The target is the regulatory protein RecX from Hymenobacteraceae.

Target sequence: MFQPKKKKVYTKKEALPKIAAYCAYQERTQNEVRAKLLDYGLDLEEADELVILLTQEKLLDEERYAQSFVRGKYGLKRWGRRKIQMGLKAKGLSDYCIRKGLQEIDPDVYWENLLHLLEKKNKTEGERNPMARRQKIQYFLQSKGYELDLIQDAWRELGLG

Starting binder sequence: MSEEILENVRDIFRRASEYAKNYEELEEFFEEAREYLEEKGLSPEFPINPDKDLEENIARKDRIIVVVRISLELEEEDQ

In silico complex, binder last:
Amino acid sequence: MFQPKKKKVYTKKEALPKIAAYCAYQERTQNEVRAKLLDYGLDLEEADELVILLTQEKLLDEERYAQSFVRGKYGLKRWGRRKIQMGLKAKGLSDYCIRKGLQEIDPDVYWENLLHLLEKKNKTEGERNPMARRQKIQYFLQSKGYELDLIQDAWRELGLG
Amino acid sequence: MSEEILENVRDIFRRASEYAKNYEELEEFFEEAREYLEEKGLSPEFPINPDKDLEENIARKDRIIVVVRISLELEEEDQ
């Protein structure tokens, strides 16, 4: 006697309210939802059917996911664009969705975030050699995803030499 | 009826989107909706997501309403 390749824990009918609530709590990617449905015991065809339904109901929307991700990362975490873009690519989002998400960034807030991080890092960086100090601070800001030309502009704006 | 329940929940969230100015006020509207739905025999989960801003939490209302509709439809099928 053969076991099915995957044991069902829930039927599609039982899974629907659970996955709907999962999507309502926060934005989800299609990959996240598909993985959750497989964890519920659905097969790939059943999971894809529910992904379609959730998208039709607007419970699942990858454009909206990207917009939410960008707002959270640049607003709360003060990430630069490059780090945000890499994070969205890692989530499996299309270039189109990533571009739509990055449009949420307010350039004035983004600039203020950069200045804030630069000022804070400058206060705490213990390197005494001026060239090495600047390189460490620039590396830190690049690791947060900020563009080098903007970092150089911020350096000049704050009069750091 | 299910339509009346949905209309009442929509009204609570409409007022939340119009008047809530912070997380504390939004929580009050979400609790009002949860208490109403519990009175009607439902227990859907929609806590405030502290990792999201106020605007995003308010926008969840459309998805929460879909979850409530699905729950009501499934409850009626089991009757």
């Amino acid at each position: 006697m053969f076991q099915p390749k995957k044991k069902k824990v829930y039927t599609k009918k039982e899974a629907l309210p659970k996955i709907a609530a999962y999507c309502a709590y926060q934005e989800r990617t299609q990959n996240e939802v598909r993985a959750k449905l497989l964890d519920y015991g659905l097969d790939l065809e059943e999971a894809d059917e529910l992904v379609i339904l959730l998208t039709q109901e607007k419970l699942l929307d990858e454009e909206r996911y990207a917009q939410s991700f960008v707002r959270g990362k640049y607003g709360l975490k003060r990430w630069g664009r490059r780090k945000i873009q890499m994070g969205l690519k890692a989530k499996g989002l299309s270039d189109y969705c990533i571009r739509k998400g990055l449009q949420e960034i307010d350039p004035d807030v983004y600039w203020e975030n950069l200045l804030h991080l630069l000022e804070k890092k400058n206060k705490t960086e213990g390197e005494r050699n001026p060239m090495a100090r600047r390189q460490k601070i620039q590396y830190f800001l690049q690791s947060k995803g900020y563009e080098l030309d903007l970092i150089q502009d911020a350096w000049r704006e704050l009069g750091l030499g | 009826m299910s339509e009346e329940i949905l209309e009442n929940v929509r009204d609570i969230f409409r007022r939340a989107s119009e008047y809530a100015k912070n997380y504390e006020e939004l929580e009050e509207f979400f609790e009002e909706a949860r208490e109403y739905l519990e009175e009607k025999g439902l227990s859907p989960e929609f806590p405030i997501n502290p990792d999201k801003d106020l605007e995003e939490n308010i926008a969840r209302k459309d998805r929460i309403i879909v979850v409530v509709r699905i729950s009501l439809e499934l409850e009626e099928e089991d009757q």

All structures and binding outcomes described here are computed predictions, and none comes from an experiment.

The first variant, D51I, ranks worse than the starting design, which remains the reference. The binder's Asp51 sits in a loop and has no lasting contact with the target. Ile51 lies against the target's Tyr25, but the binder's Asn49 loses its own contact with that ring. The hydrophobic side chain seems to displace an existing interaction instead of adding to it.

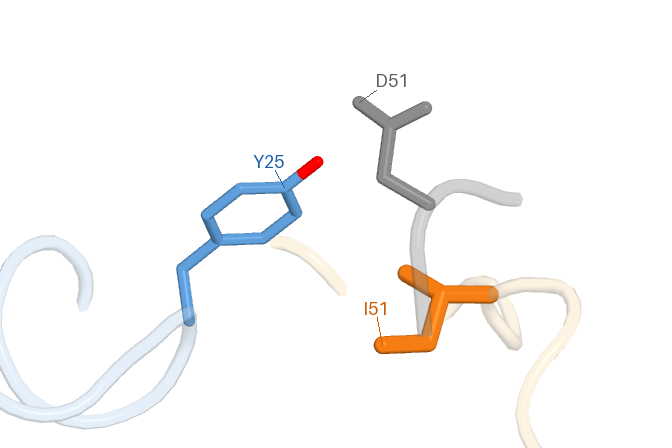
D51I beside the target's Tyr25, with the old binder laid onto the new pose; the old side chain is gray, the new one orange and target residues blue. Each close-up shows one of several predicted models, with close polar atoms joined by dashes; the text counts only contacts that most of the models share.

With N49I and V66Y together, predicted affinity decreases sharply. In the reference, the binder's loop residue Asn49 rests on the target's Tyr25, and Val66 in helix 3 sits against the target's Glu57 and Leu59. The variant cannot be placed reliably on the target. Tyrosine may be too large for the space valine fills, but either swap could be responsible.

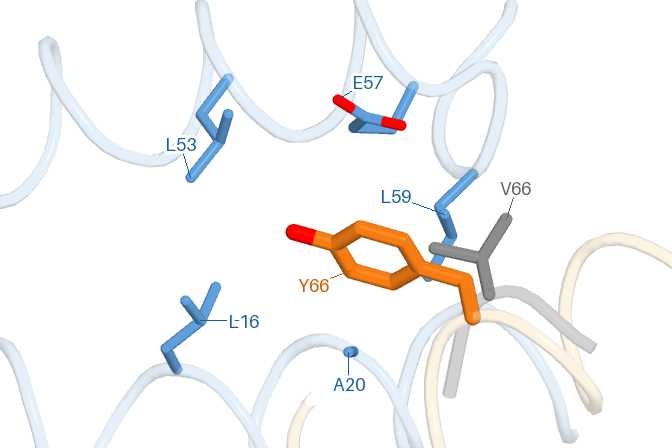
V66Y among the target's Leu16, Ala20, Leu53, Glu57 and Leu59.

Pairing N49Y with V66I ranks far worse than the reference. No dependable binding mode emerges, so it is unclear what becomes of the contacts with the target's Tyr25, Glu57 and Leu59. Isoleucine is only one carbon larger than valine, which casts some suspicion on the loss of the small, polar Asn49, although the two swaps are not separated.

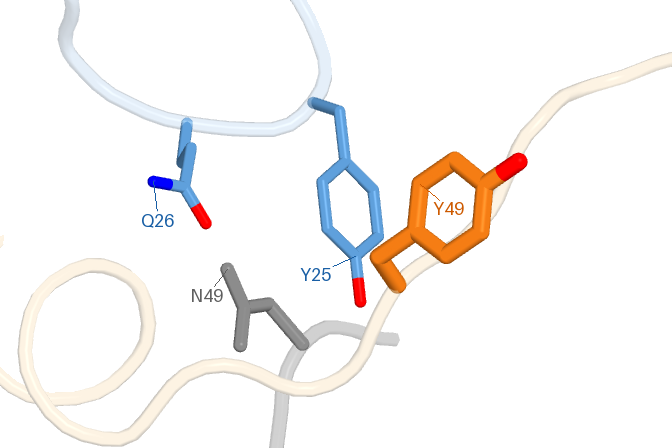
N49Y near the target's Tyr25 and Gln26, with the variant laid onto the earlier design's pose.

The combination of R60F and R63N is computed to be highly unfavorable. Both arginines project from the binder's helix 3. Arg60 hydrogen-bonds to the backbone of the target's Ala24 and Tyr25 and leans on Tyr25. Arg63 hydrogen-bonds to the backbone of the target's Cys23, lies across Ala24 and Leu59, and forms a salt bridge with Glu27. Phenylalanine has no side-chain donor and asparagine lacks arginine's reach and charge, which plausibly explains why the variant has no well-defined position on the target.

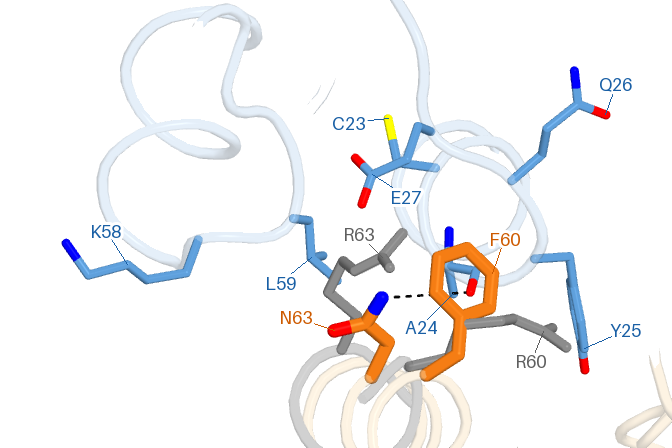
R60F and R63N with the target's Cys23 through Glu27, Lys58 and Leu59.

The single swap K52V ranks far worse. The binder's Lys52 is a loop residue with no consistent target partner in the reference, yet with valine there the modelled complex becomes uncertain. The contacts do not explain this. One possibility is that a branched, hydrophobic residue disturbs the shape of the loop.

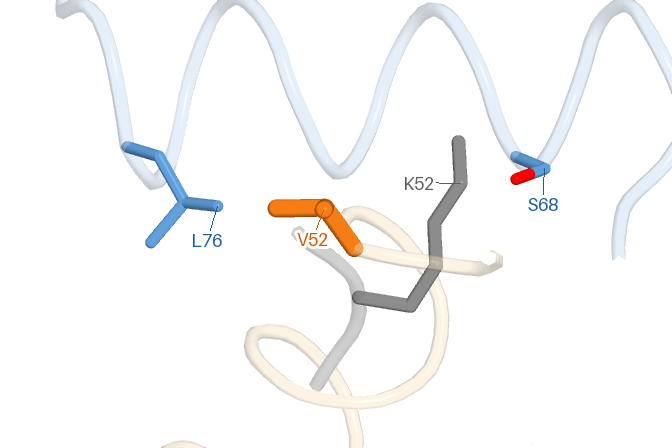
K52V with the target's Ser68 and Leu76, the variant laid onto the earlier design's pose.

Predicted affinity decreases when R10E is combined with R60K. Position 10, in the binder's helix 1, has no regular contact with the target before or after. Lys60 keeps both the packing and the backbone hydrogen bond with the target's Tyr25, but drops the bond to Ala24. Arginine's broad guanidinium group can span neighboring carbonyls more readily than lysine's single amine. That is a likely cause, though the charge reversal at position 10 may contribute.

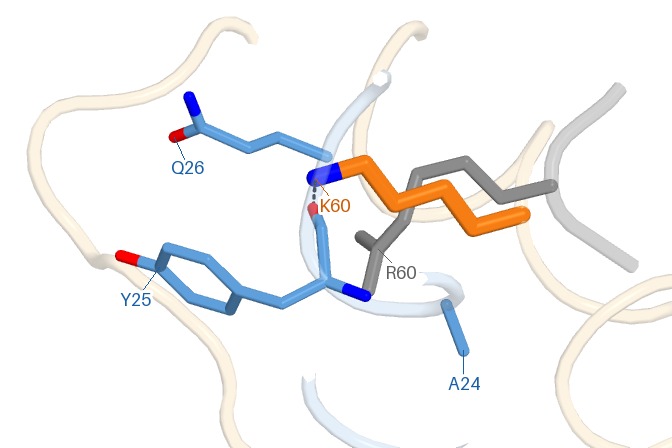
R60K next to the target's Ala24, Tyr25 and Gln26.

R60L on its own is computed to be strongly unfavorable. Leucine offers hydrophobic surface, but its side chain cannot make Arg60's hydrogen bonds to the backbone of the target's Ala24 and Tyr25, and the variant finds no convincing fit. Together with the lysine and phenylalanine variants, this suggests that position 60 needs a long hydrogen-bond donor.

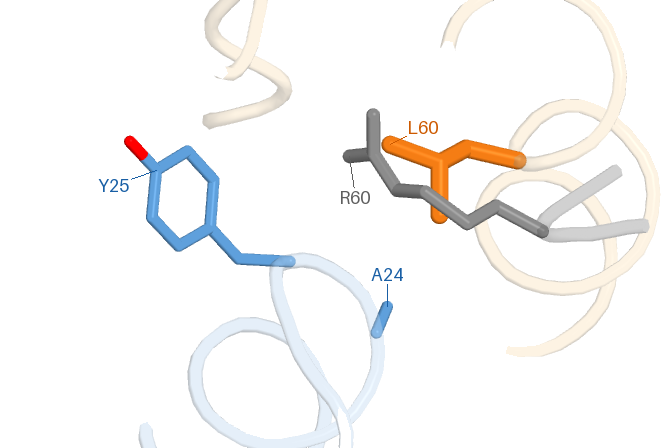
R60L beside the target's Ala24 and Tyr25.

The R69Y variant ranks worse than the reference. Arg69, in the binder's helix 3, forms a salt bridge with the target's Glu57, whereas Tyr69 finds no stable partner. Losing the charge pair with nothing in return probably accounts for the decline.

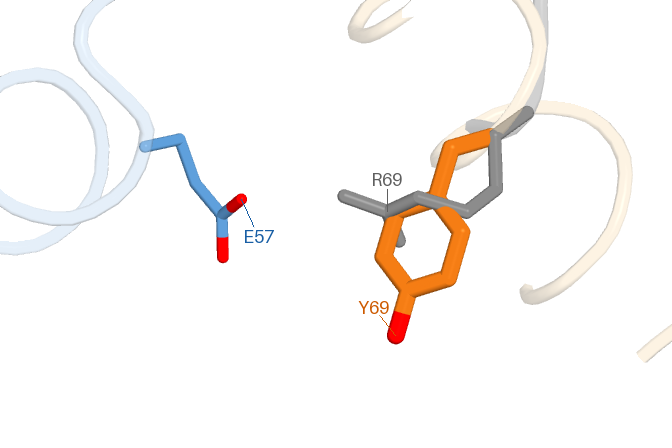
R69Y and the target's Glu57.

With E18A and S71N, predicted affinity increases, and this variant becomes the reference. Position 18 in the binder's helix 1 makes no sustained target contact as glutamate or alanine. In helix 3, Ser71 has none either, while the longer Asn71 just reaches the target's Pro17. That light contact may help, as may alanine's preference for helices, but the gain cannot be assigned to either swap.

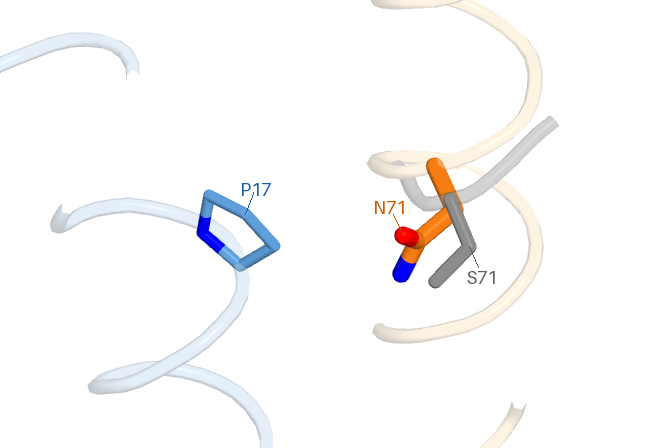
S71N beside the target's Pro17.

Adding V66T ranks better, and the swap is carried forward in the new reference with E18A and S71N. Val66 lay against the target's Glu57 and Leu59, and Thr66 keeps only the Leu59 contact. Elsewhere, the binder's Lys52 settles against the target's Gln26, and the binder's Glu56 regains a hydrogen bond to the target's Ser68 that was present at the start. Threonine has valine's shape with a hydroxyl in place of one methyl, so it may better suit a spot between a leucine and a charged residue and let the binder seat a little differently.

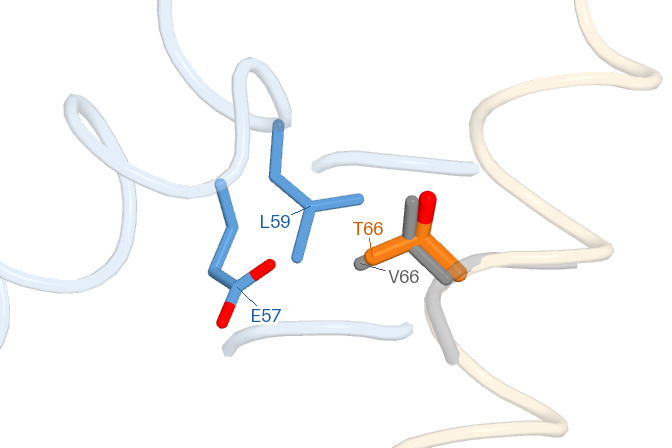
V66T with the target's Glu57 and Leu59.

S43Y together with P47A ranks about level with the reference and is not kept. Binder loop position 43 has no steady partner with either side chain, and Ala47 only grazes the target's Tyr25, on which Pro47 rested. The binder gains a salt bridge from Glu45 to the target's Lys18, and its Arg63 and Val67 gain packing with the target's Arg64 and Ala21, respectively. It gives up the contacts just gained by Lys52 and Glu56, along with Arg63's bond to the target's Cys23 backbone. Gains and losses appear to cancel.

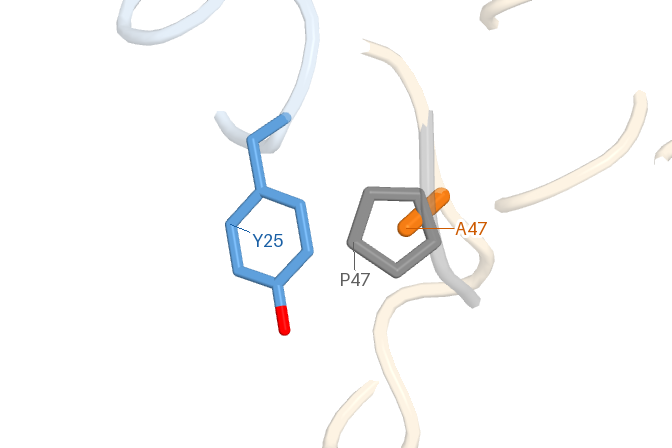
P47A next to the target's Tyr25.

A variant carrying E39S and I48T shows a large decrease in predicted affinity. Position 39 in the binder's helix 2 has no persistent target contact, and loop position 48 only brushes the target's Tyr25 with either residue. The losses lie elsewhere: the binder's Asn49 no longer hydrogen-bonds to the target's Gln26, its Lys52 leaves that same residue, and its Glu56 loses the bond to the target's Ser68. This pattern suggests a shifted loop, without showing which swap moves it.

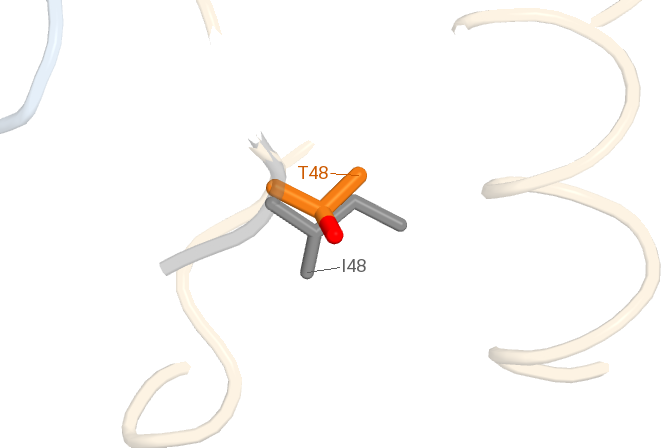
I48T in the binder, with no target residue close enough to be drawn.

Combining R63N with V67G ranks far worse. In the reference, the binder's Arg63 bonds to the backbone of the target's Cys23 and Gln26, pairs with Glu27 and covers Ala24 and Leu59. One helical turn along, Val67 sits on the target's Ala20. The variant yields no trustworthy arrangement of the two chains. Both swaps remove material from the middle of the interface, and glycine can also weaken a helix, so either or both may be to blame.

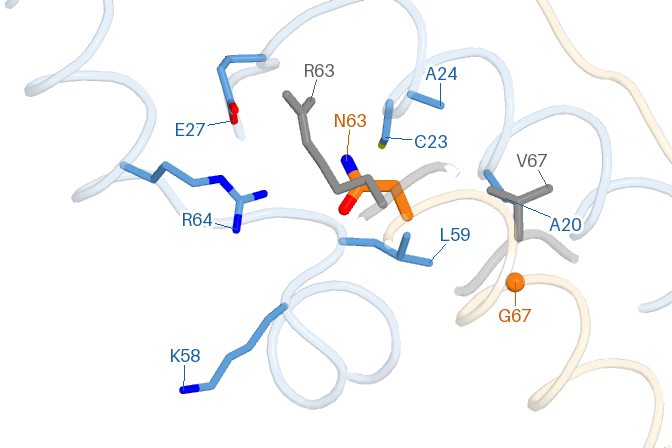
R63N and V67G with the target's Ala20, Cys23, Ala24, Glu27, Lys58, Leu59 and Arg64.

T66N is computed to be very unfavorable. Asn66 keeps threonine's contact with the target's Leu59 and even adds a hydrogen bond to the Glu57 backbone, while the binder's Lys52 comes away from the target's Gln26. These changes hardly explain so large a drop. The compact, branched shape shared by valine and threonine may matter more here than an extra hydrogen bond.

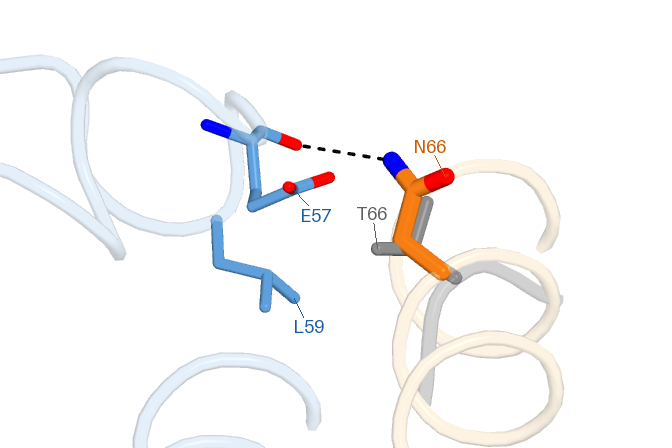
T66N beside the target's Glu57 and Leu59.

Taken alone, I48T ranks far worse than the reference, so it does not need E39S to do harm. Thr48, like Ile48, makes only marginal contact with the target's Tyr25. However, the target's Gln26 loses its hydrogen bonds from the binder's Asn49 and Arg63, as well as its packing with Lys52. Ile48 probably acts indirectly, its hydrophobic bulk holding the loop where neighboring residues can reach the target.

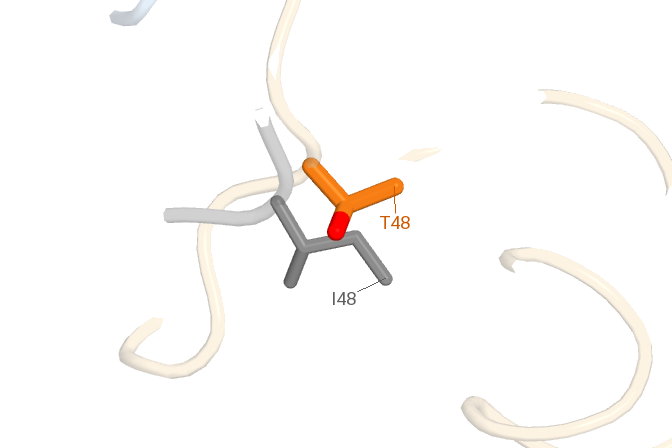
The I48T swap, with no target residue near enough to show.

Predicted affinity decreases with I64L. At this position in the binder's helix 3, both isoleucine and leucine only skim the target's Ala24. Even so, the binder's Arg60 loses its bond to the target's Tyr25 backbone, and Lys52 loses contact with the target's Gln26. Moving the branch point of the side chain seems enough to nudge other interface residues out of place.

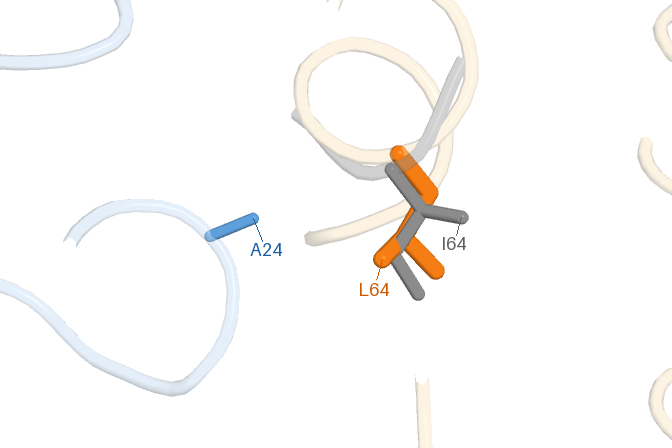
I64L near the target's Ala24.

P47A by itself leaves predicted affinity essentially unchanged, and the reference stands. Ala47 has much less contact with the target's Tyr25 than proline does. As when it came with S43Y, the binder's Glu45 pairs with the target's Lys18 and its Arg63 meets the target's Arg64, while the links from binder Lys52, Glu56 and Arg63 to target Gln26, Ser68 and Cys23, respectively, disappear. This roughly even trade therefore seems to come from P47A.

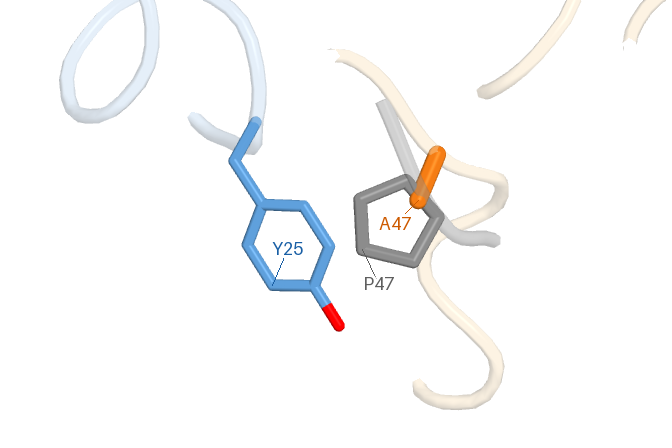
The P47A swap and the target's Tyr25.

The best design overall carries E18A, V66T and S71N. It ranks far better than the start, and its interface is predicted with confidence.

Final binder sequence: MSEEILENVRDIFRRASAYAKNYEELEEFFEEAREYLEEKGLSPEFPINPDKDLEENIARKDRIITVVRINLELEEEDQ

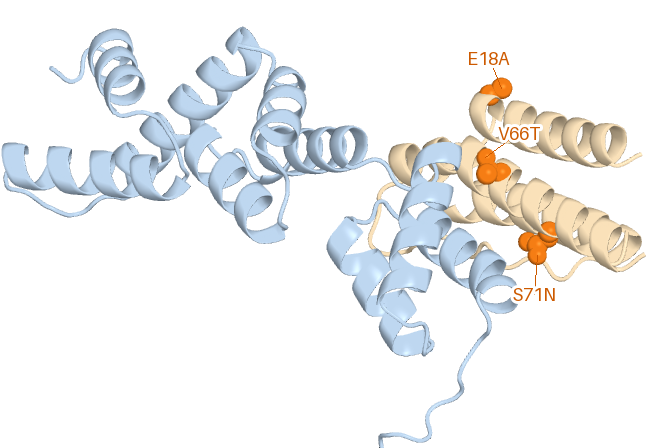
The whole final complex, with the target in pale blue, the binder in pale orange and the side chains that differ from the start as orange spheres.

Against this target, the predictions favor a binder whose helix 3 presents arginines at positions 60 and 63. These donate hydrogen bonds to the target's backbone from Cys23 to Gln26, and Arg63 also pairs with the target's Glu27. Position 66 does best with a small, branched side chain against the target's Leu59, threonine ahead of valine, and position 69 is better served by arginine than tyrosine opposite the target's Glu57. In the modelled complex, the binder's hydrophobic Val67, Ile70 and Leu74 cover the target's Ala20, Leu16, Pro17 and Lys13, and its Glu77 and Asp78 pair with Lys13, although none of these is varied alone.

The predictions also favor keeping the binder loop that meets the target's Tyr25 and Gln26, with Ile48 as its likely support and Asn49 and Lys52 making contact, while Pro47 can give way to alanine. Ala18 and Asn71 are favored as a pair. The swaps to avoid are those that shorten the central arginines or remove their donors, put asparagine at position 66, or resemble I48T, K52V and I64L, which lower predicted affinity even though the residues they replace have little direct contact in the designs they are made from.